User: This site is awkward because it mixes chemistries. A greasy, partly aromatic surface needs covering, while acidic and basic side chains beside it need polar partners or at least no clash. The target is the single-stranded DNA-binding protein from Mucilaginibacter, and the binder is a 72-residue minibinder. Here are the two chains.

Target: MLNRNTVNKVILMGYISNAPRWHKVESQLFLCFTLVTTERIKTVGEQQVHEEQHKVSVPANLADADVLVKGTTLYLQGRLQTKMVLDENKVRHYRSEIVALGIEPIEIKTPVLAQTAIH

Starting design: GEYIEVRVKSNKLSANSIDFLIAIAQFIKNQLGDDDAKVEARTAKDKDGKEIVEVIVKDSDGDIRIYIFKFN

Predicted complex (target, then binder):
């Protein structure tokens, strides 16, 4: 039983980089967009910023299209799903996407800096 | 040491979410540009007893900053 119990969980915090679009898959409606996350990668004496683009599908019951717009920063919990896509030459391609299970738009504002001692 | 207040506008996020604590710690660390900084997130309470998240950053020089995330 333990070897049959698995975990498929993704946690991301990033921003929407394109205009979200509605997409219908087998009678189910999803709001789809690209979420960008960034990280710093250190290579021999240098730091480089790496951007990772994540294809995200949000089921309609979780999607607020008025808030989930290009530029929105969000906190996302989801799962990885491999999707098969045929190209114009009928060649099969497999790409990962993230199906949202929980999604929260986040407005992060840093007010005027206040400084106090830490105890 | 210094405190930096951050407002989180959200209907459903909780300061007690372990998943959110993981995410916010990494989010802050990614913004710092100091790979040797030590970053820890924890749940705490403000003076009114409301739950908050503190992200404690100790940089490579030993200086401490605390980001205080306040929720609805």

How do they meet?

Advisor: Strand 1 of the binder runs along the target's E104 to L113 stretch, where I106 and I108 are greasy, E104 and E107 acidic and K109 basic. Helix 1 covers the target's M13 and Y75 with F20, A23, I24 and F27, while D19 forms a salt bridge with the target's K9. N30 and D35 hydrogen-bond near the far end, to T38 and Q47. Bear in mind that every structure and every better-or-worse call here is computed, and none is measured.

User: Start with V6A and K12Q, in strand 1 and the loop after it. How would you describe their impact on binding?

Advisor: Positive, most likely; the design is predicted to be better and becomes the incumbent, with both edits carried forward. V6 lies against the target's I108, and A6 still does. K12 rests on the target's E104, a contact Q12 loses. The pose shifts: E5 now pairs with the target's K109 through backbone and salt bridge, and K9 pairs with P105 through backbone. F27 leaves I108 and G33 loses its bond to Q47. The new strand pairing may outweigh those losses, but the two edits came together, so neither earns the credit alone.

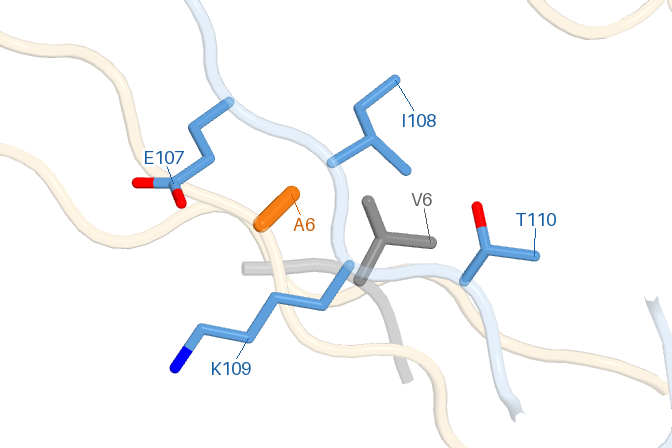
V6A beside the target's E107, I108, K109 and T110, with the old side chain gray, the new one orange and the target's residues blue. The close-ups each come from a single predicted structure, whose polar contacts are dashed; some don't hold up in repeat predictions, and the text doesn't count them.

User: Next, E5F in strand 1 with I28K in helix 1. Do we lose affinity?

Advisor: Yes, affinity is predicted to fall, and the incumbent stays. E5 holds the target's K109 by backbone pairing, side-chain contact and a salt bridge; F5 merely grazes E107. I28 touches I108 lightly, and K28 touches nothing steadily. In the shifted pose K9 loses P105 and S10 loses E104, though F27 regains I108. A likely reason is that phenylalanine has no charge to offer K109, but I28K may contribute too.

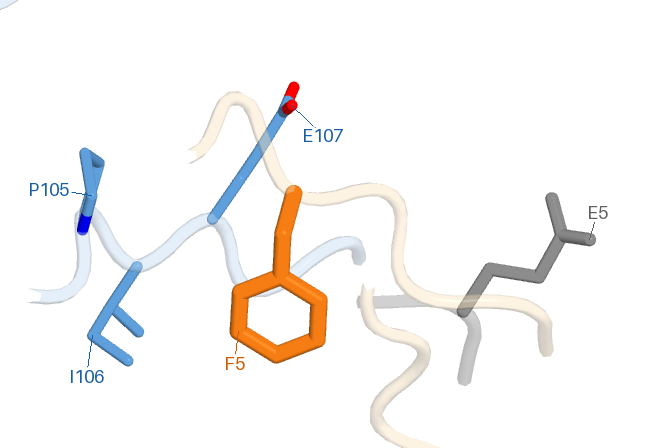
E5F near the target's P105, I106 and E107, with the old binder laid onto the new pose.

User: Now four edits: A6E, R7L and V8R in strand 1, and I28V in helix 1. Classify the effect on binding to the target: increased, decreased or unchanged?

Advisor: Decreased, by a large predicted margin, so the incumbent stays. A6 sits on the target's I108, R7 pairs with E107 through backbone, and V8 and I28 make light contacts. All four replacements end up without a steady partner. The pose moves, E5 loses K109 and I4 loses P111; a new D35 salt bridge to R40 and R65 resting on L113 don't compensate. Putting charges at positions 6 and 8, which face greasy I108 and I106, probably hurts, though the four edits can't be separated.

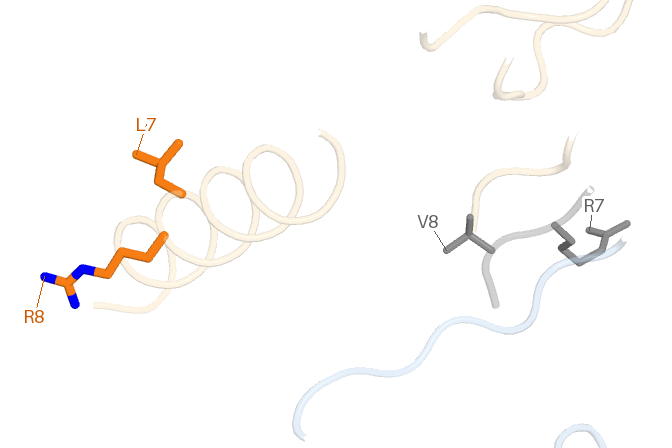
V8R and R7L, with the old binder laid onto the new pose and no target residue close enough to be drawn.

User: Take S10T in strand 1, D35P in the loop after helix 1, and Y67F in strand 4. Your verdict: tighter, looser or the same?

Advisor: Looser, by prediction, and the incumbent stays. T10 keeps both the hydrogen bond and the contact S10 makes with the target's E104. D35 hydrogen-bonds to Q47, and P35 doesn't. Y67 lies on I108, but F67 has no steady contact, and nearby F69 leaves I108 as well. E5 also loses its salt bridge to K109, leaving R7 close to that like charge. Since proline's side chain can't hydrogen-bond, the loss at Q47 is a plausible part of the cost, but not a proven one.

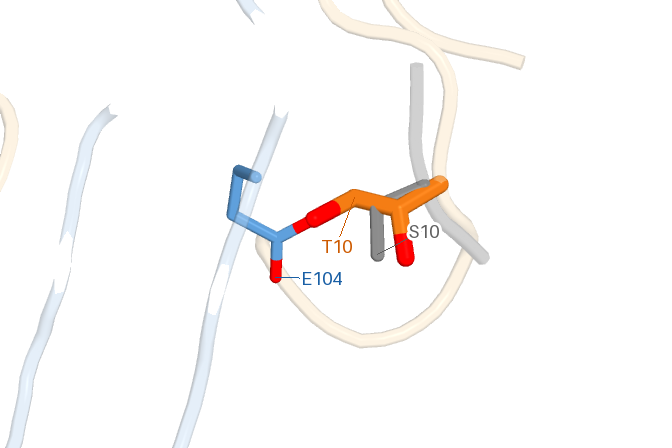
S10T beside the target's E104.

User: S10T again, now with Y3T in strand 1 and D63E and I64E in strand 4. What impact on binding would you expect?

Advisor: Negative, most likely; the design is predicted to be worse and the incumbent stays. Positions 3, 63 and 64 have no steady target contact before or after. This time T10 only brushes the target's E104, losing the hydrogen bond S10 makes. E5 again gives up its salt bridge to K109 and D35 its bond to Q47, while L13 gains a backbone hydrogen bond to E104. The lost polar contacts fit the result, but the edits behind them can't be singled out.

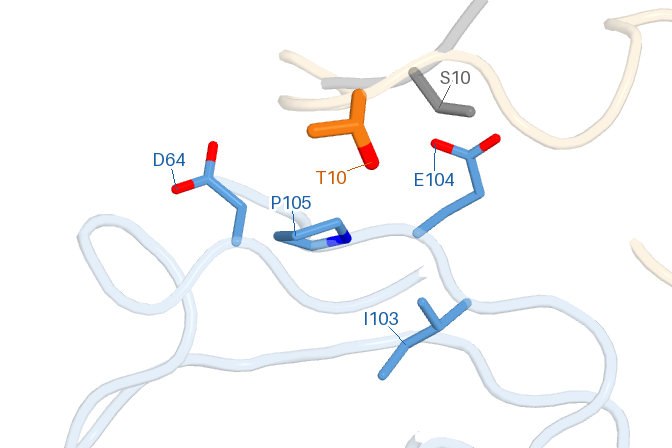
S10T near the target's D64, I103, E104 and P105.

User: If we make E5L and V8M, both in strand 1, do we lose affinity?

Advisor: Yes, the prediction is weaker binding, and the incumbent stays. E5 pairs with the target's K109 by backbone and salt bridge; L5 pairs with the backbone of E107 instead. V8 lightly touches E104, P105 and I106, while M8 settles on E104. The pose shifts, costing A6 its place on I108 and R7 its pairing with E107. I4 swaps P111 for I108, and L13 gains Q77 and G102. As with F5, an uncharged side chain can't answer K109, which may matter here.

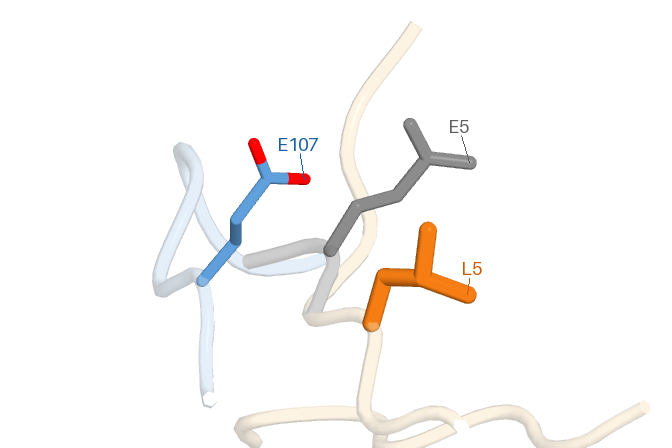
E5L near the target's E107, with the old binder laid onto the new pose.

User: Consider Y3V and K9F in strand 1, with L32V at the end of helix 1. Is binding increased, decreased or unchanged?

Advisor: Increased, according to the prediction. This design is the new incumbent, and all three edits carry forward. Positions 3 and 32 touch nothing on the target before or after. K9 pairs with the target's P105 through backbone and rests on it; F9 keeps both contacts and adds E107. A23 gains M13 as F20 leaves it, and E5 loses its salt bridge to K109, so that bridge isn't indispensable. The aromatic ring probably suits P105 better than a charged lysine, though K9F wasn't tried alone.

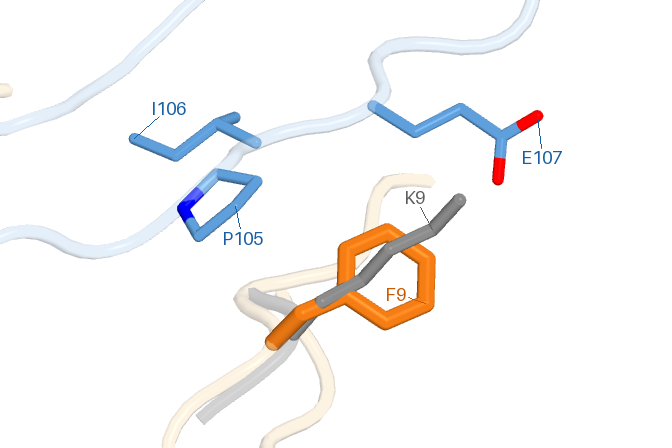
K9F beside the target's P105, I106 and E107.

User: From there, S10T and N11D near the end of strand 1, A44V in strand 2 and K58V in strand 3. Tighter, looser or the same?

Advisor: Tighter, as modelled. The design becomes the incumbent and keeps all four edits. T10 rests on the target's E104 just as S10 does, and the other three positions have no steady contact either way. The only other change is that F20 returns to M13 while A23 leaves it. The contacts don't really explain the gain. Nor do they settle S10T, which also appeared in two weaker designs with other companions.

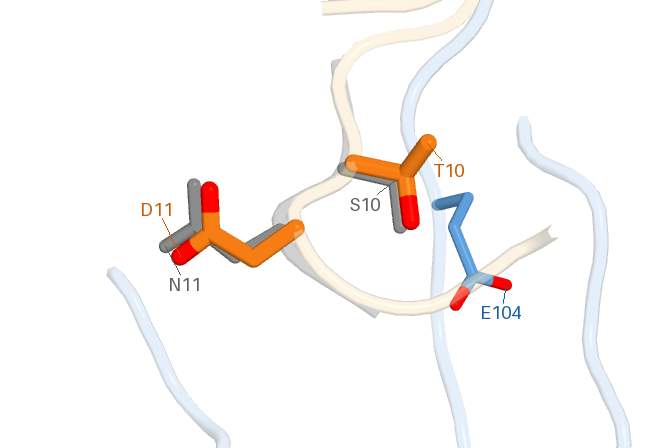
S10T and N11D, with the target's E104.

User: Now I4L in strand 1, L13Y in the loop after it, F20L in helix 1 and D35Y in the following loop. What is the likely impact?

Advisor: Negative, most likely, and large; the incumbent stays. I4 only skims the target's I108, K109 and P111, whereas L4 sits on P111. Y13 keeps L13's contacts with Y75 and E104, adds G102 and hydrogen-bonds to the backbone of I103. But L20 keeps only Y75, losing F20's contact with M13 and its backbone hydrogen bond to Y75. Y35 trades D35's hydrogen bond to Q47 for contact with K42 and Q47. The pose shifts, F9 leaves P105, and F69 leaves I106 and I108. T10 gains a hydrogen bond to E104 and A23 regains M13. The loss of greasy cover probably outweighs the gains, with no single edit to blame.

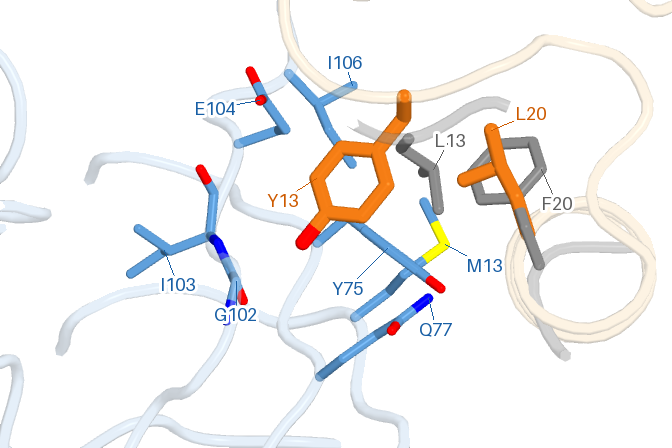
L13Y and F20L near the target's M13, Y75, Q77, G102, I103, E104 and I106.

User: Try E2W and V8F in strand 1 with A25T in helix 1. Do we lose affinity?

Advisor: Yes, a great deal, by prediction, and the incumbent stays. E2 rests on the target's P111, but W2 only grazes A114. F8 keeps V8's contact with I106 and adds E104; position 25 touches nothing either way. The pose shifts, and two backbone hydrogen bonds vanish: F9 to P105 and F20 to Y75. Bulkier side chains may be disturbing the strand's fit, though which one does so is unclear.

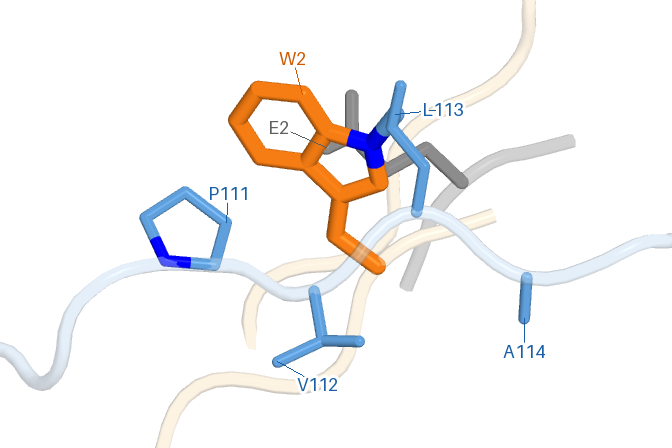
E2W near the target's P111, V112, L113 and A114.

User: E2W once more, this time with N16D in the loop before helix 1. How do you classify the effect?

Advisor: Decreased, again by a large predicted margin, so the incumbent stays. W2 now lies on the target's P111, V112 and L113, where E2 meets only P111, and V3 gains A114. Position 16 has no steady contact before or after. The recorded loss is N30's hydrogen bond to the backbone of T38. That may contribute, but it seems a small cause for so large a drop.

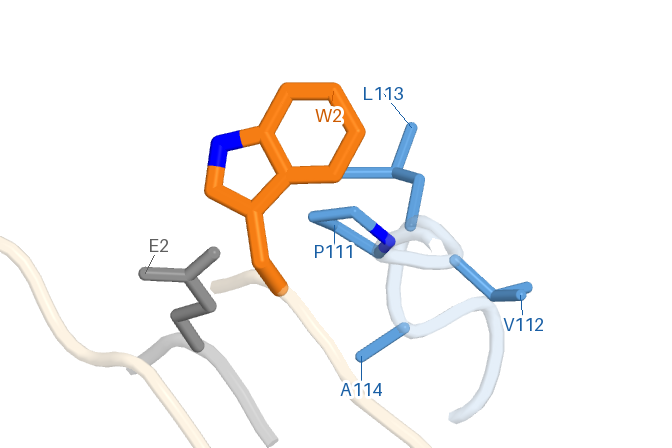
E2W beside the target's P111, V112, L113 and A114.

User: And E2W with D63E in strand 4: tighter, looser or the same?

Advisor: Much looser, by prediction; the incumbent stays. W2 keeps the target's P111 and adds L113, T10 gains a hydrogen bond to E104, and position 63 touches nothing either way. On contacts alone this looks like an improvement, so they don't explain the result.

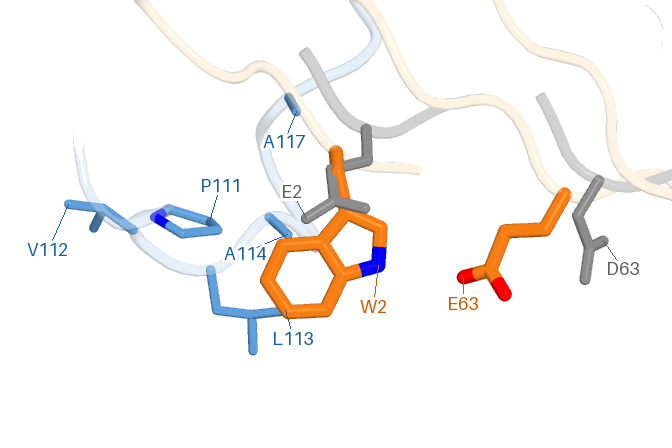
E2W and D63E, with the target's P111, V112, L113, A114 and A117.

User: What about V8F in strand 1 with I66T in strand 4? How would you describe the impact?

Advisor: Negative, most likely, and large, so the incumbent stays. F8 again keeps the target's I106 and adds E104, while position 66 has no steady contact before or after. T10 gains a hydrogen bond to E104 but no longer rests on it, and F9 gains V67. Meanwhile E2 loses P111 and F20 loses M13. The larger ring at position 8 may push its neighbours out of place, but I66T could also play a part.

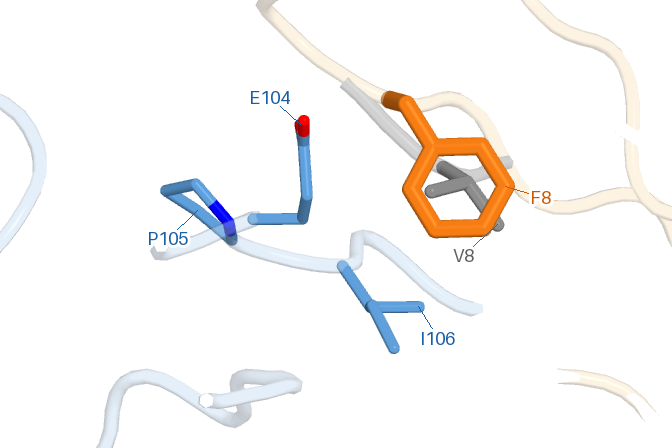
V8F beside the target's E104, P105 and I106.

User: Now E2W with A6V, both in strand 1. Is affinity lost?

Advisor: Yes, heavily, by prediction, and the incumbent stays. W2 has no steady contact in place of E2's hold on the target's P111. V6 still lies on I108, as A6 does. The pose shifts: E5 loses its backbone pairing with K109, and F9 loses both its pairing and its contact with P105. T10 gains a hydrogen bond to E104, and A23 gains M13. The lost strand pairing plausibly accounts for much of the drop, whichever edit caused it.

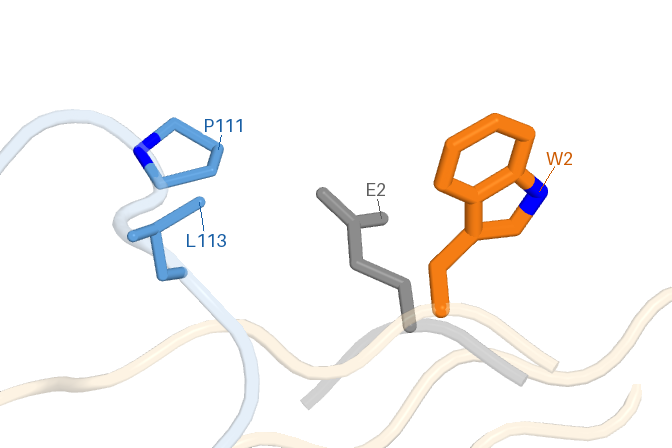
E2W near the target's P111 and L113.

User: Next, I4M in strand 1, N30M in helix 1 and F69A in strand 4. Increased, decreased or unchanged?

Advisor: Decreased, by a large predicted margin; the incumbent stays. M4 loses I4's light touches on the target's I108, K109 and P111. N30's side chain hydrogen-bonds to the backbone of T38; M30 gives that up but lies on T38, E39, R40 and V49, with a backbone hydrogen bond to R40. F69 covers I106 and I108, while A69 only skims E107 and I108. The pose shifts, and E2, E5 and A6 lose P111, K109 and I108, though L13 gains Q77, G102 and I103. Alanine's small size probably uncovers the greasy patch, but the other edits may add to the loss.

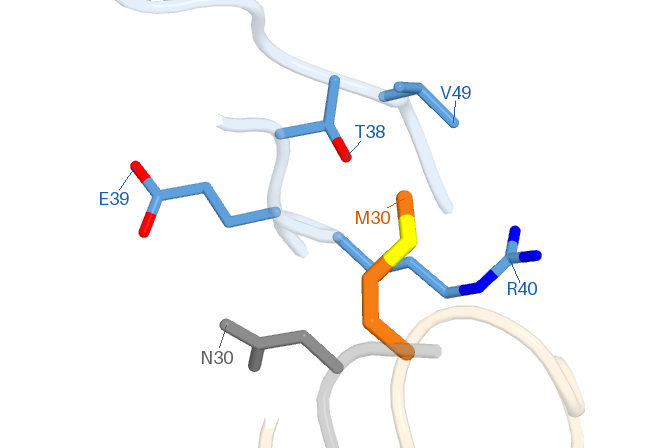
N30M beside the target's T38, E39, R40 and V49.

User: Then E5S and A6L in strand 1 with D19E in helix 1. Tighter, looser or the same?

Advisor: Much looser, as predicted, and the incumbent stays. E19 keeps D19's salt bridge with the target's K9 and its contact with I11. S5 loses E5's backbone pairing with K109, and L6 loses A6's contact with I108. In the shifted pose E2 leaves P111, and R7 and F9 lose their backbone pairings with E107 and P105. The trouble therefore seems to lie in strand 1, perhaps because leucine is too bulky at position 6, though E5S is not excluded.

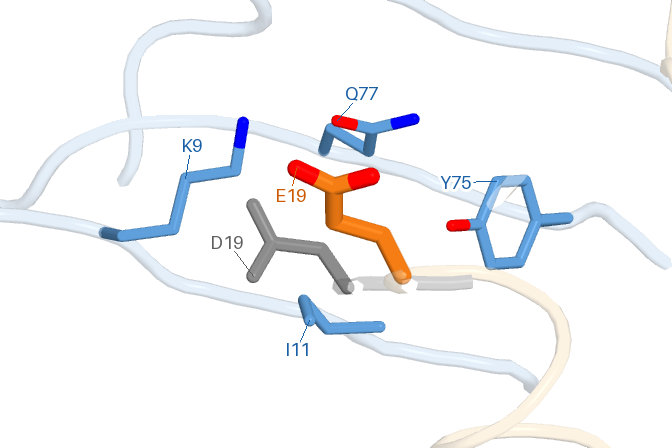
D19E near the target's K9, I11, Y75 and Q77.

User: Those are all the edits. Which design stands, and what does this target want from a binder?

Advisor: The best is the incumbent that gained S10T, N11D, A44V and K58V, on top of V6A, K12Q, Y3V, K9F and L32V. It is predicted to be far better than the start, with a confidently modelled interface.

Final design: GEVIEARVFTDQLSANSIDFLIAIAQFIKNQVGDDDAKVEARTVKDKDGKEIVEVIVVDSDGDIRIYIFKFN

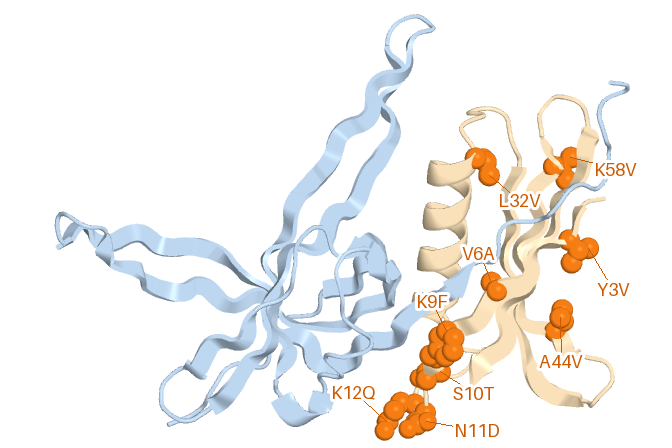
The whole final complex, with the target pale blue, the binder pale orange and the side chains that differ from the start shown as orange spheres.

The predictions favor a strand that stays paired with the target's K109, E107 and P105 through E5, R7 and F9. On that strand, position 6 wants something small and greasy against I108: alanine is in the best design, and glutamate, valine and leucine all came in weaker ones. Position 8 does best with valine facing I106; arginine, methionine and phenylalanine all appear in losing company. Phenylalanine at 9 suits P105. Glutamate at 5 is the safest choice near K109, although its salt bridge is absent from the final design.

Helix 1 needs greasy cover for M13 and Y75 from F20, A23, I24 and F27, plus an acid at 19 for K9; aspartate serves, and glutamate keeps the same contacts. N30 and D35 supply hydrogen bonds to T38 and Q47, and their replacements came only in weaker designs. In strand 4, Y67 and F69 cover I108, with F69 also reaching I106.

Avoid charge against the I106 and I108 patch, and be wary of tryptophan at position 2: it fell far short with four different sets of partners, though never tested alone. It also carries the broadest lesson, since it sometimes touched more of the target and was still predicted to bind worse. Extra contact helps only if the rest of the interface keeps its fit.